The target is an SRPBCC family protein from the Terrabacteria group.

Target sequence: MSSFAEQTTIDASRERVWGVLAEIGSIQRWNPGVKRSYSTSEGPGGEGATRHCDLQRPNGKSAGTLEERAFDWREGEGFKIEITASSLPFDRAVISFSLTDTSQGTGVTVSPDYALRFGPLGALLDRAVVRRQYRKGIRGMLDGLKRYVETGEES

Starting minibinder sequence: SSWKEISEEYMKTLNPKQRKIAKEAFDILEKSINDDKKFKKDLKKLIKKFEKLAKKAKSKDDKDVYSLLAKFFKLSLFFLN

Computed backbone of the complex, before any changes:
């Protein structure tokens, strides 16, 4: 079992940041780790909404695929994303997104909670590589969100 | 849990010969884990070594163990690239 959290502050209203996050199929516009994304359910978001993501490395090469489902949807406040299918060796993965008002804009916290396959060898893989690469990916995601919301510049 | 604790837990599932070979590999990686360039280089060497061990294996158990370790090193390299 592994978990961590990363956060940023975005110079924009919570409502505006929410509008970007809530269109879950559009994550490729602002997350540099996502090469292609699209909604696989009706509507842009909400409880039970689903999406497909093709992941990429910083050099643009493929890094795997995810099918994901949104749940615990709290309009304007946050939601969770669970992996429902992947080319990656996750046994379970849930990412929590939460928004808070701050004096400097909107605080955004992203918190993965996951386990890899293969028992102790999976735990070793996580310790060796996956945890730090995942943390780097989430940091890049938050930086991309901040840039997109604050400047309109896509990733 | 530390690298040593996790690797020891896995190695408890191995026979004495397999454990010695796996321990040597995990010790190499433990020394380089904080240097991405060296870690990748060590992973590439270990992949070749364990693919060869799997190919030469006389028993299915040995073949399966060394194949799984080769896959583990490949996955590690995949996530680093």
């Amino acid at each position: 079992m592994s978990s961590f959290a990363e956060q940023t502050t975005i110079d924009a209203s919570r409502e505006r940041v929410w509008g970007v996050l809530a269109e879950i199929g559009s994550i490729q516009r602002w997350n540099p780790g996502v090469k292609r994304s699209y909604s696989t359910s009706e509507g842009p978001g909400g409880e039970g909404a689903t999406r497909h993501c093709d992941l990429q490395r910083p050099n643009g090469k493929s890094a795997g695929t995810l099918e994901e489902r949104a749940f615990d949807w709290r309009e304007g406040e946050g939601f969770k994303i669970e992996i429902t299918a992947s080319s990656l060796p996750f046994d379970r993965a849930v990412i929590s997104f939460s928004l808070t008002d701050t004096s400097q804009g909107t605080g955004v916290t992203v918190s993965p909670d996951y386990a890899l396959r293969f028992g102790p060898l999976g735990a070793l893989l996580d310790r060796a590589v996956v945890r730090r690469q995942y943390r780097k990916g989430i940091r890049g995601m938050l930086d991309g969100l901040k840039r997109y919301v604050e400047t309109g510049e896509e990733s | 849990s530390s690298w040593k604790e996790i690797s020891e837990e896995y190695m408890k599932t191995l026979n004495p010969k397999q454990r010695k070979i796996a321990k040597e590999a995990f010790d190499i990686l433990e020394k380089s884990i904080n240097d991405d360039k060296k870690f990748k280089k060590d992973l590439k060497k270990l992949i070749k070594k364990f693919e060869k061990l799997a190919k030469k294996a006389k028993s299915k158990d040995d073949k399966d163990v060394y194949s799984l370790l080769a896959k583990f090193f490949k996955l590690s390299l995949f996530f680093l690239n």

All structures and binding outcomes here are computed predictions, not measurements.

Step 1. Binder T13, in helix 1, has no steady contact with the target. Is the T13G variant affinity-enhancing, affinity-reducing or neutral?

Prediction: Neutral. Glycine makes no lasting contact either, so this side chain probably contributes little. The starting design remains the incumbent, the best design so far.

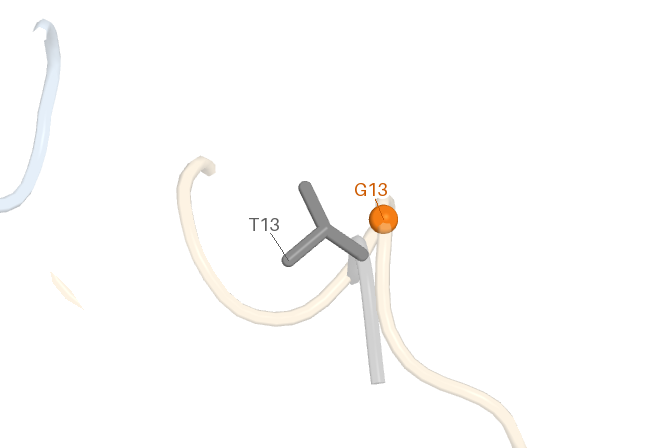
T13G, with no target residue near enough to draw; close-ups show the old side chain in gray, the new one in orange and target residues in blue. Each close-up shows one of several predicted models, with close polar atoms joined by dashes; the discussion ignores those that don't recur across predictions.

Step 2. Binder W3, in helix 1, rests against L124 and A128 on a target helix. What does W3F mean for target engagement?

Prediction: Probably stronger engagement. Phenylalanine keeps both contacts, while binder L75 gains target F118 and binder E9 loses target P120. The smaller, wholly nonpolar ring may let the binder settle more closely against this hydrophobic surface. The W3F variant becomes the incumbent.

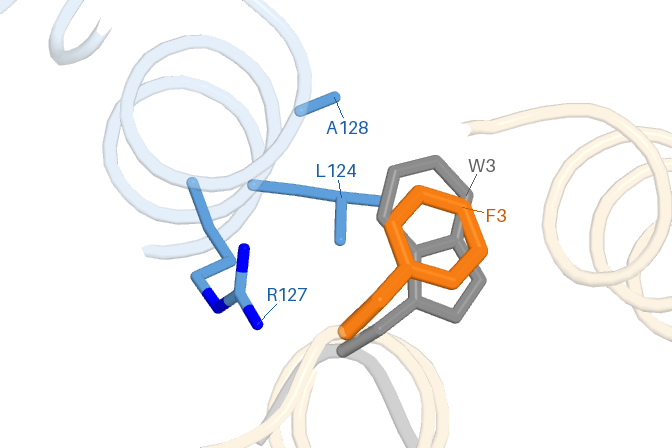
W3F with target L124, R127 and A128.

Step 3. Binder S2, in the N-terminal loop, only grazes target R127. What is the net effect of S2F on binding?

Prediction: A large net loss. The ring lies against R127 and binder L68 gains target F118, but the backbone hydrogen bond from binder S1 to R127 disappears. The added bulk may pull the chain end out of position. S2 stays.

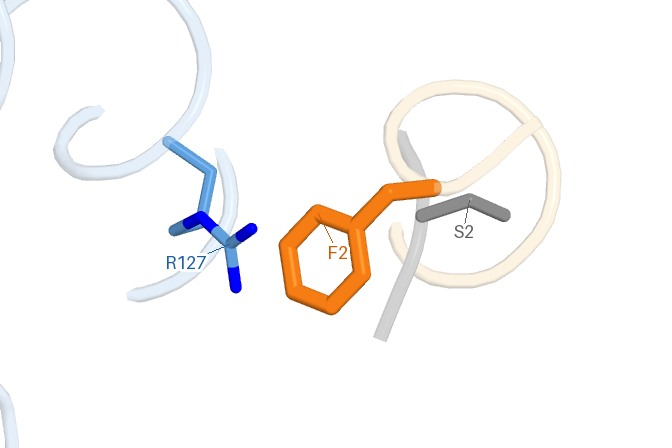
S2F with target R127.

Step 4. Binder L80, at the end of helix 4, touches target V129. L80F: keep or toss?

Prediction: Toss; binding worsens sharply. Phenylalanine reaches target R132 as well as V129, but binder Y10 loses target P120. A rigid ring here may shift the binder enough to disturb packing elsewhere.

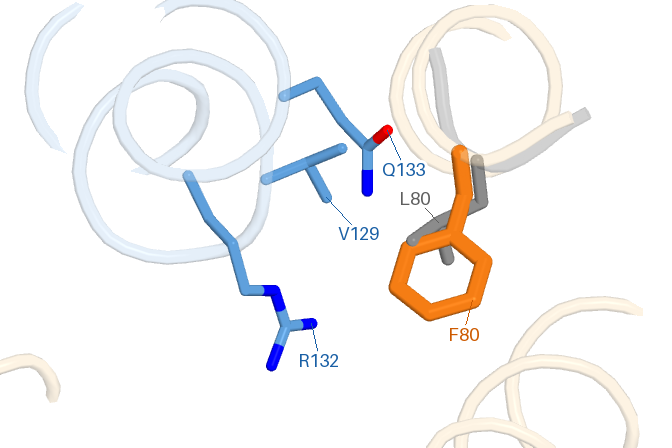
L80F with target V129, R132 and Q133.

Step 5. Binder L69, in helix 4, sits against target L121. Would the L69F variant be preferred over the incumbent?

Prediction: No, the incumbent binds much better. Although larger, phenylalanine hardly reaches L121. Its flat ring probably cannot occupy the space that suits a branched leucine.

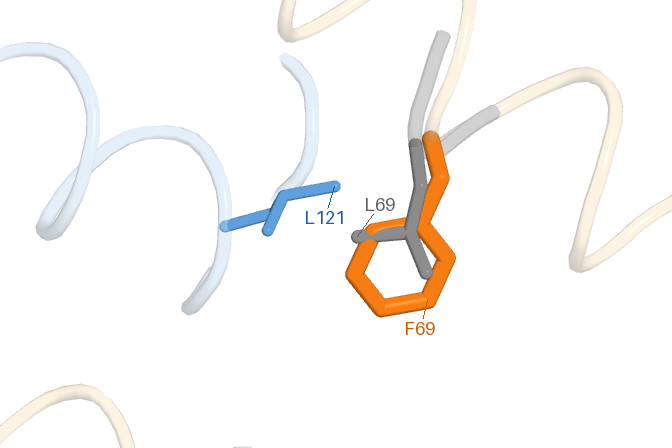
L69F with target L121.

Step 6. Binder F72, in helix 4, contacts target L121, L124 and L125. Does F72Y enhance affinity, reduce it or leave it alone?

Prediction: Strongly affinity-reducing, so F72 is retained. Tyrosine touches the same leucines, so the contacts alone do not explain the drop. A likely cost is placing a hydroxyl among nonpolar side chains that cannot hydrogen-bond to it.

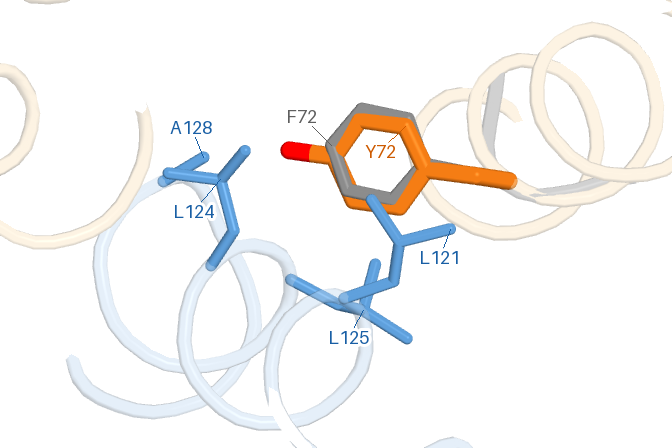
F72Y with target L121, L124, L125 and A128.

Step 7. Binder F79, in helix 4, bridges target loop residues L88 and P89 and target helix residues L125 and V130. What is the consequence of F79W for engagement?

Prediction: Probably weaker engagement. Tryptophan keeps L88 and V130 but trades P89 and L125 for F90 and V129, and binder F78 stops packing against target R57. The larger ring seems to sit differently and unsettle its neighbor. The incumbent stands.

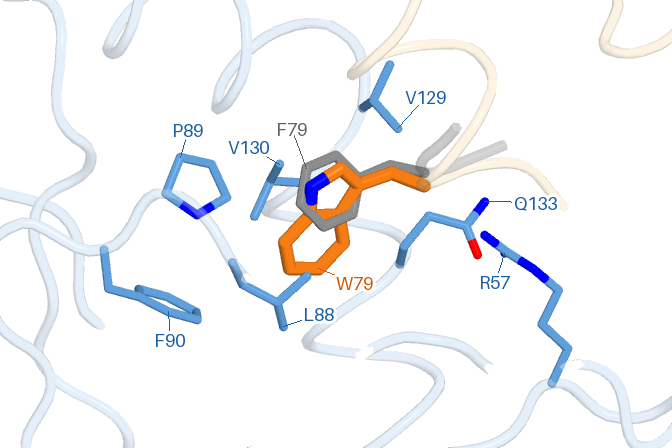
F79W with target R57, L88, P89, F90, V129, V130 and Q133.

Step 8. Binder N81, the C-terminal residue, makes a backbone hydrogen bond to R57 in a target loop. What is the net effect of N81W?

Prediction: No appreciable net effect. Tryptophan lies against target P58 and Q133, and the hydrogen bond is gone. The changes may cancel, or the chain end may be too mobile to matter much. N81 stays.

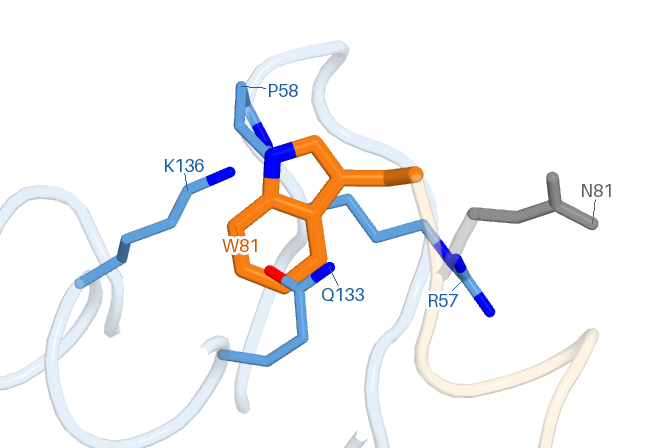
N81W with target R57, P58, Q133 and K136.

Step 9. Binder L80 still contacts target V129. L80K: keep or toss?

Prediction: Either; binding is essentially unaffected, so the incumbent stays. Lysine preserves the V129 contact, probably through its long hydrocarbon stem. Its positive charge comes close to that of target R132, but a new backbone hydrogen bond between binder F79 and target Q133 may offset the repulsion.

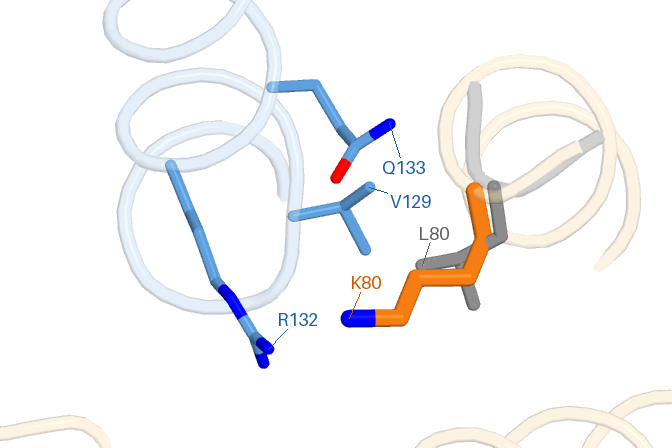
L80K with target V129, R132 and Q133.

Step 10. Binder Y10, in helix 1, covers target P120 and L121. Would the Y10M variant engage the target better than the incumbent?

Prediction: No, the incumbent binds far better. Methionine holds only L121, and binder L69 loses its own contact with that residue. The broad tyrosine ring probably both covers the proline and helps organize the packing around L121.

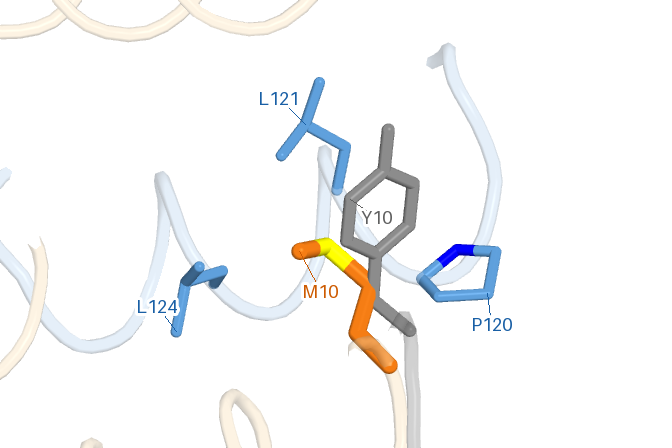
Y10M with target P120, L121 and L124.

Step 11. Binder F78, in helix 4, meets target R57 and L88 in loops and A63 on a strand, and its backbone hydrogen-bonds to R57. How should F78L be classified for affinity?

Prediction: Strongly affinity-reducing, and it is dropped. The hydrogen bond survives, but the side-chain packing is lost. Leucine is apparently too short to span this site, and it lacks an aromatic face to lay against arginine.

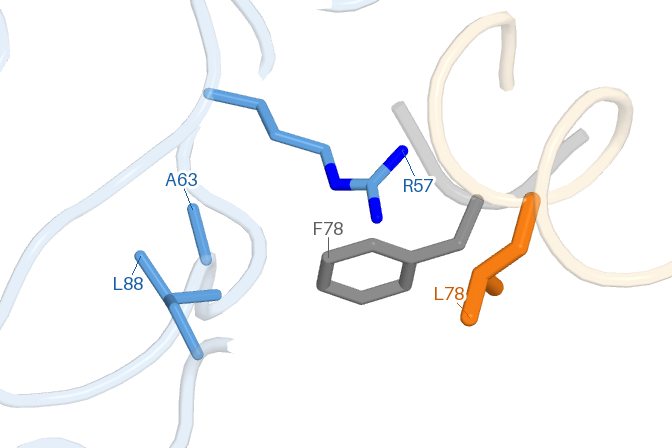
F78L with target R57, A63 and L88.

Step 12. Binder F3 lies against target L124 and A128. What follows for engagement from F3G?

Prediction: Probably much weaker engagement, so F3 stays. The variant cannot be placed reliably on the target, which leaves its contacts unknown. Glycine removes the hydrophobic side chain altogether and may also loosen the start of helix 1.

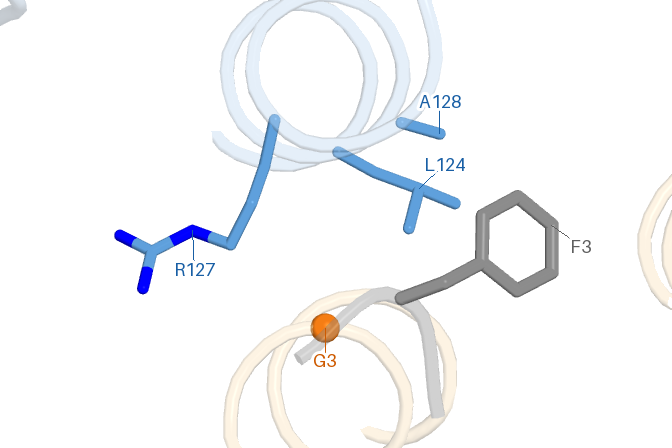
F3G with target L124, R127 and A128.

Step 13. Binder I33, in helix 2, touches target A128. What is the net effect on binding when the incumbent takes on I33R?

Prediction: A net loss. Arginine gives up the A128 contact and brings a positive charge near target R127. Lost packing and repulsion plausibly both contribute. I33 is retained.

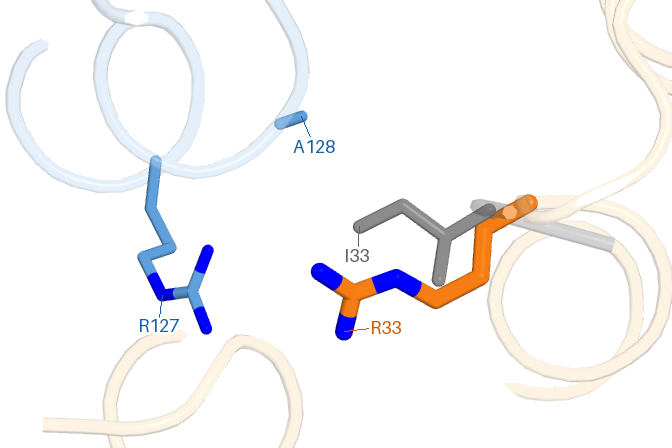
I33R with target R127 and A128.

Step 14. Binder F72 sits among target L121, L124 and L125. F72I: keep or toss?

Prediction: Keep; binding improves. Isoleucine retains L121, gives up the other two leucines and reaches F118 in a target loop. Binder L68 and K71 also gain contact with F118. The smaller, still nonpolar side chain may make room for that ring to nestle against helix 4. The incumbent is now W3F/F72I.

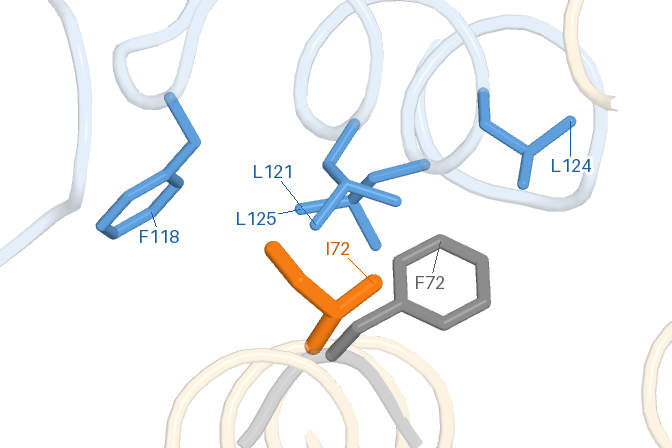
F72I with target F118, L121, L124 and L125.

Step 15. Binder I72 contacts target F118 and L121. Would the I72Q variant be preferred over the incumbent?

Prediction: No, the incumbent binds far better. Glutamine touches the same residues, though binder K71 loses F118. As with tyrosine in step 6, a polar group probably pays a price for entering this hydrophobic patch.

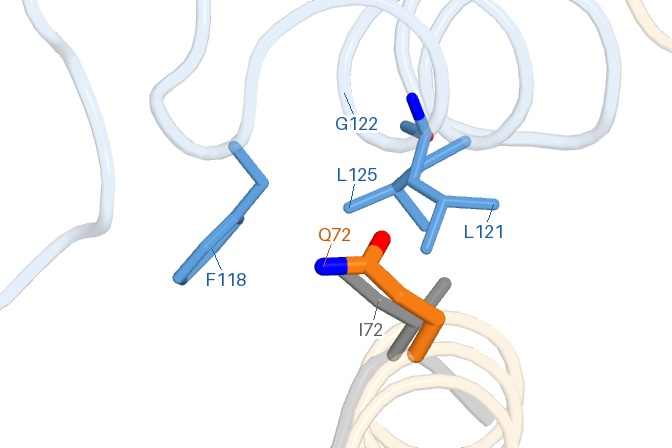
I72Q with target F118, L121, G122 and L125.

Step 16. In the present incumbent, binder N81 only brushes target R57. Is N81D affinity-enhancing, affinity-reducing or neutral?

Prediction: Neutral, and the incumbent is unchanged. Aspartate rests against R57 without forming a salt bridge, while binder Y10 loses target P120. Together with step 8, this suggests that the terminal side chain has little influence.

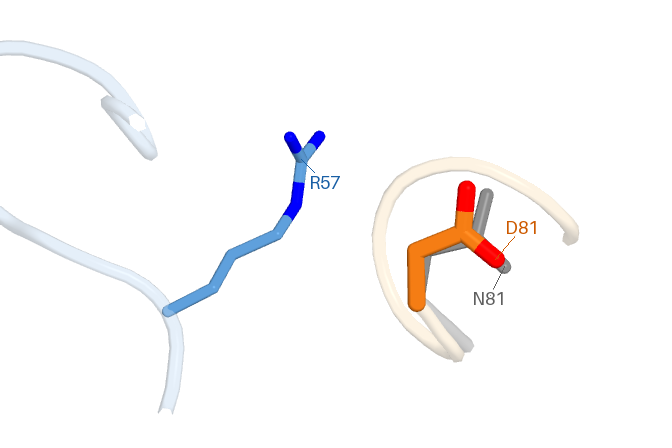
N81D with target R57.

Step 17. Binder L80 again rests on target V129. What is the consequence of L80E for engagement?

Prediction: Probably much weaker engagement, so L80 stays. No dependable bound arrangement emerges, so contacts cannot explain the result. Charge pairing with target R132 would seem to favor glutamate over lysine, yet lysine is the one tolerated. Glutamate's shorter stem may cover V129 poorly and bring its charge too near that nonpolar surface.

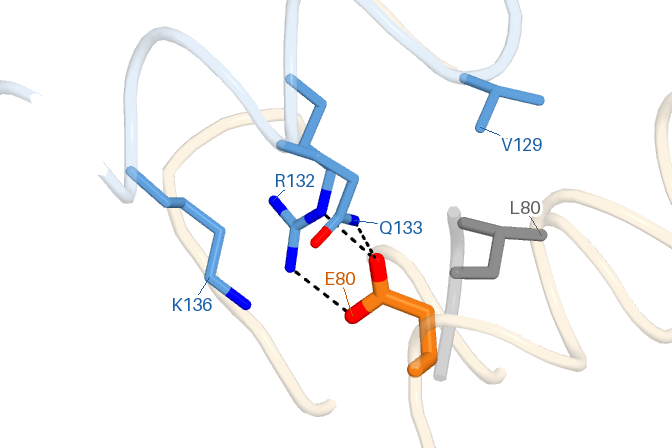
L80E with target V129, R132, Q133 and K136.

The best design overall is W3F/F72I. Its modelled interface is confident, and it is predicted to bind far better than the starting design.

Final sequence: SSFKEISEEYMKTLNPKQRKIAKEAFDILEKSINDDKKFKKDLKKLIKKFEKLAKKAKSKDDKDVYSLLAKIFKLSLFFLN

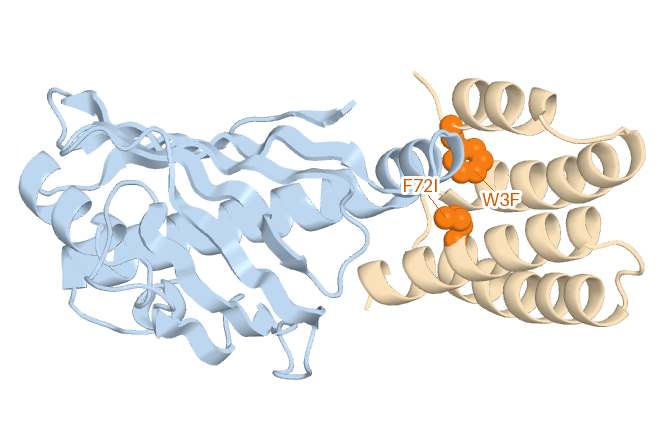
The final complex, with the target in pale blue, the binder in pale orange and the side chains that differ from the start as orange spheres.

The predictions favor a binder that covers the target's hydrophobic stretch from F118 to V130 with well-fitted, largely nonpolar side chains. Binder position 3 needs substance against target L124 and A128, with phenylalanine preferred to tryptophan and far preferred to glycine. Position 10 favors the tyrosine ring over target P120 and L121. Branched aliphatic residues suit position 33 against target A128, position 69 against L121 and position 72 against F118 and L121. Phenylalanine suits both 78 and 79, which extend the interface to the target loops carrying R57, L88 and P89. Position 80 accepts leucine or lysine against target V129, while 13 and 81 tolerate the substitutions tried. Binder D36 forms a modelled salt bridge with target R132, though no step tests its worth.

The predictions disfavor polar groups at binder position 72, arginine at 33, glutamate at 80, bulkier rings at 2, 69, 79 and 80, and loss of the rings at 3, 10 and 78. Both predicted gains come from a somewhat smaller nonpolar side chain, and both bring new contact with target F118, which suggests that this target rewards fit more than bulk.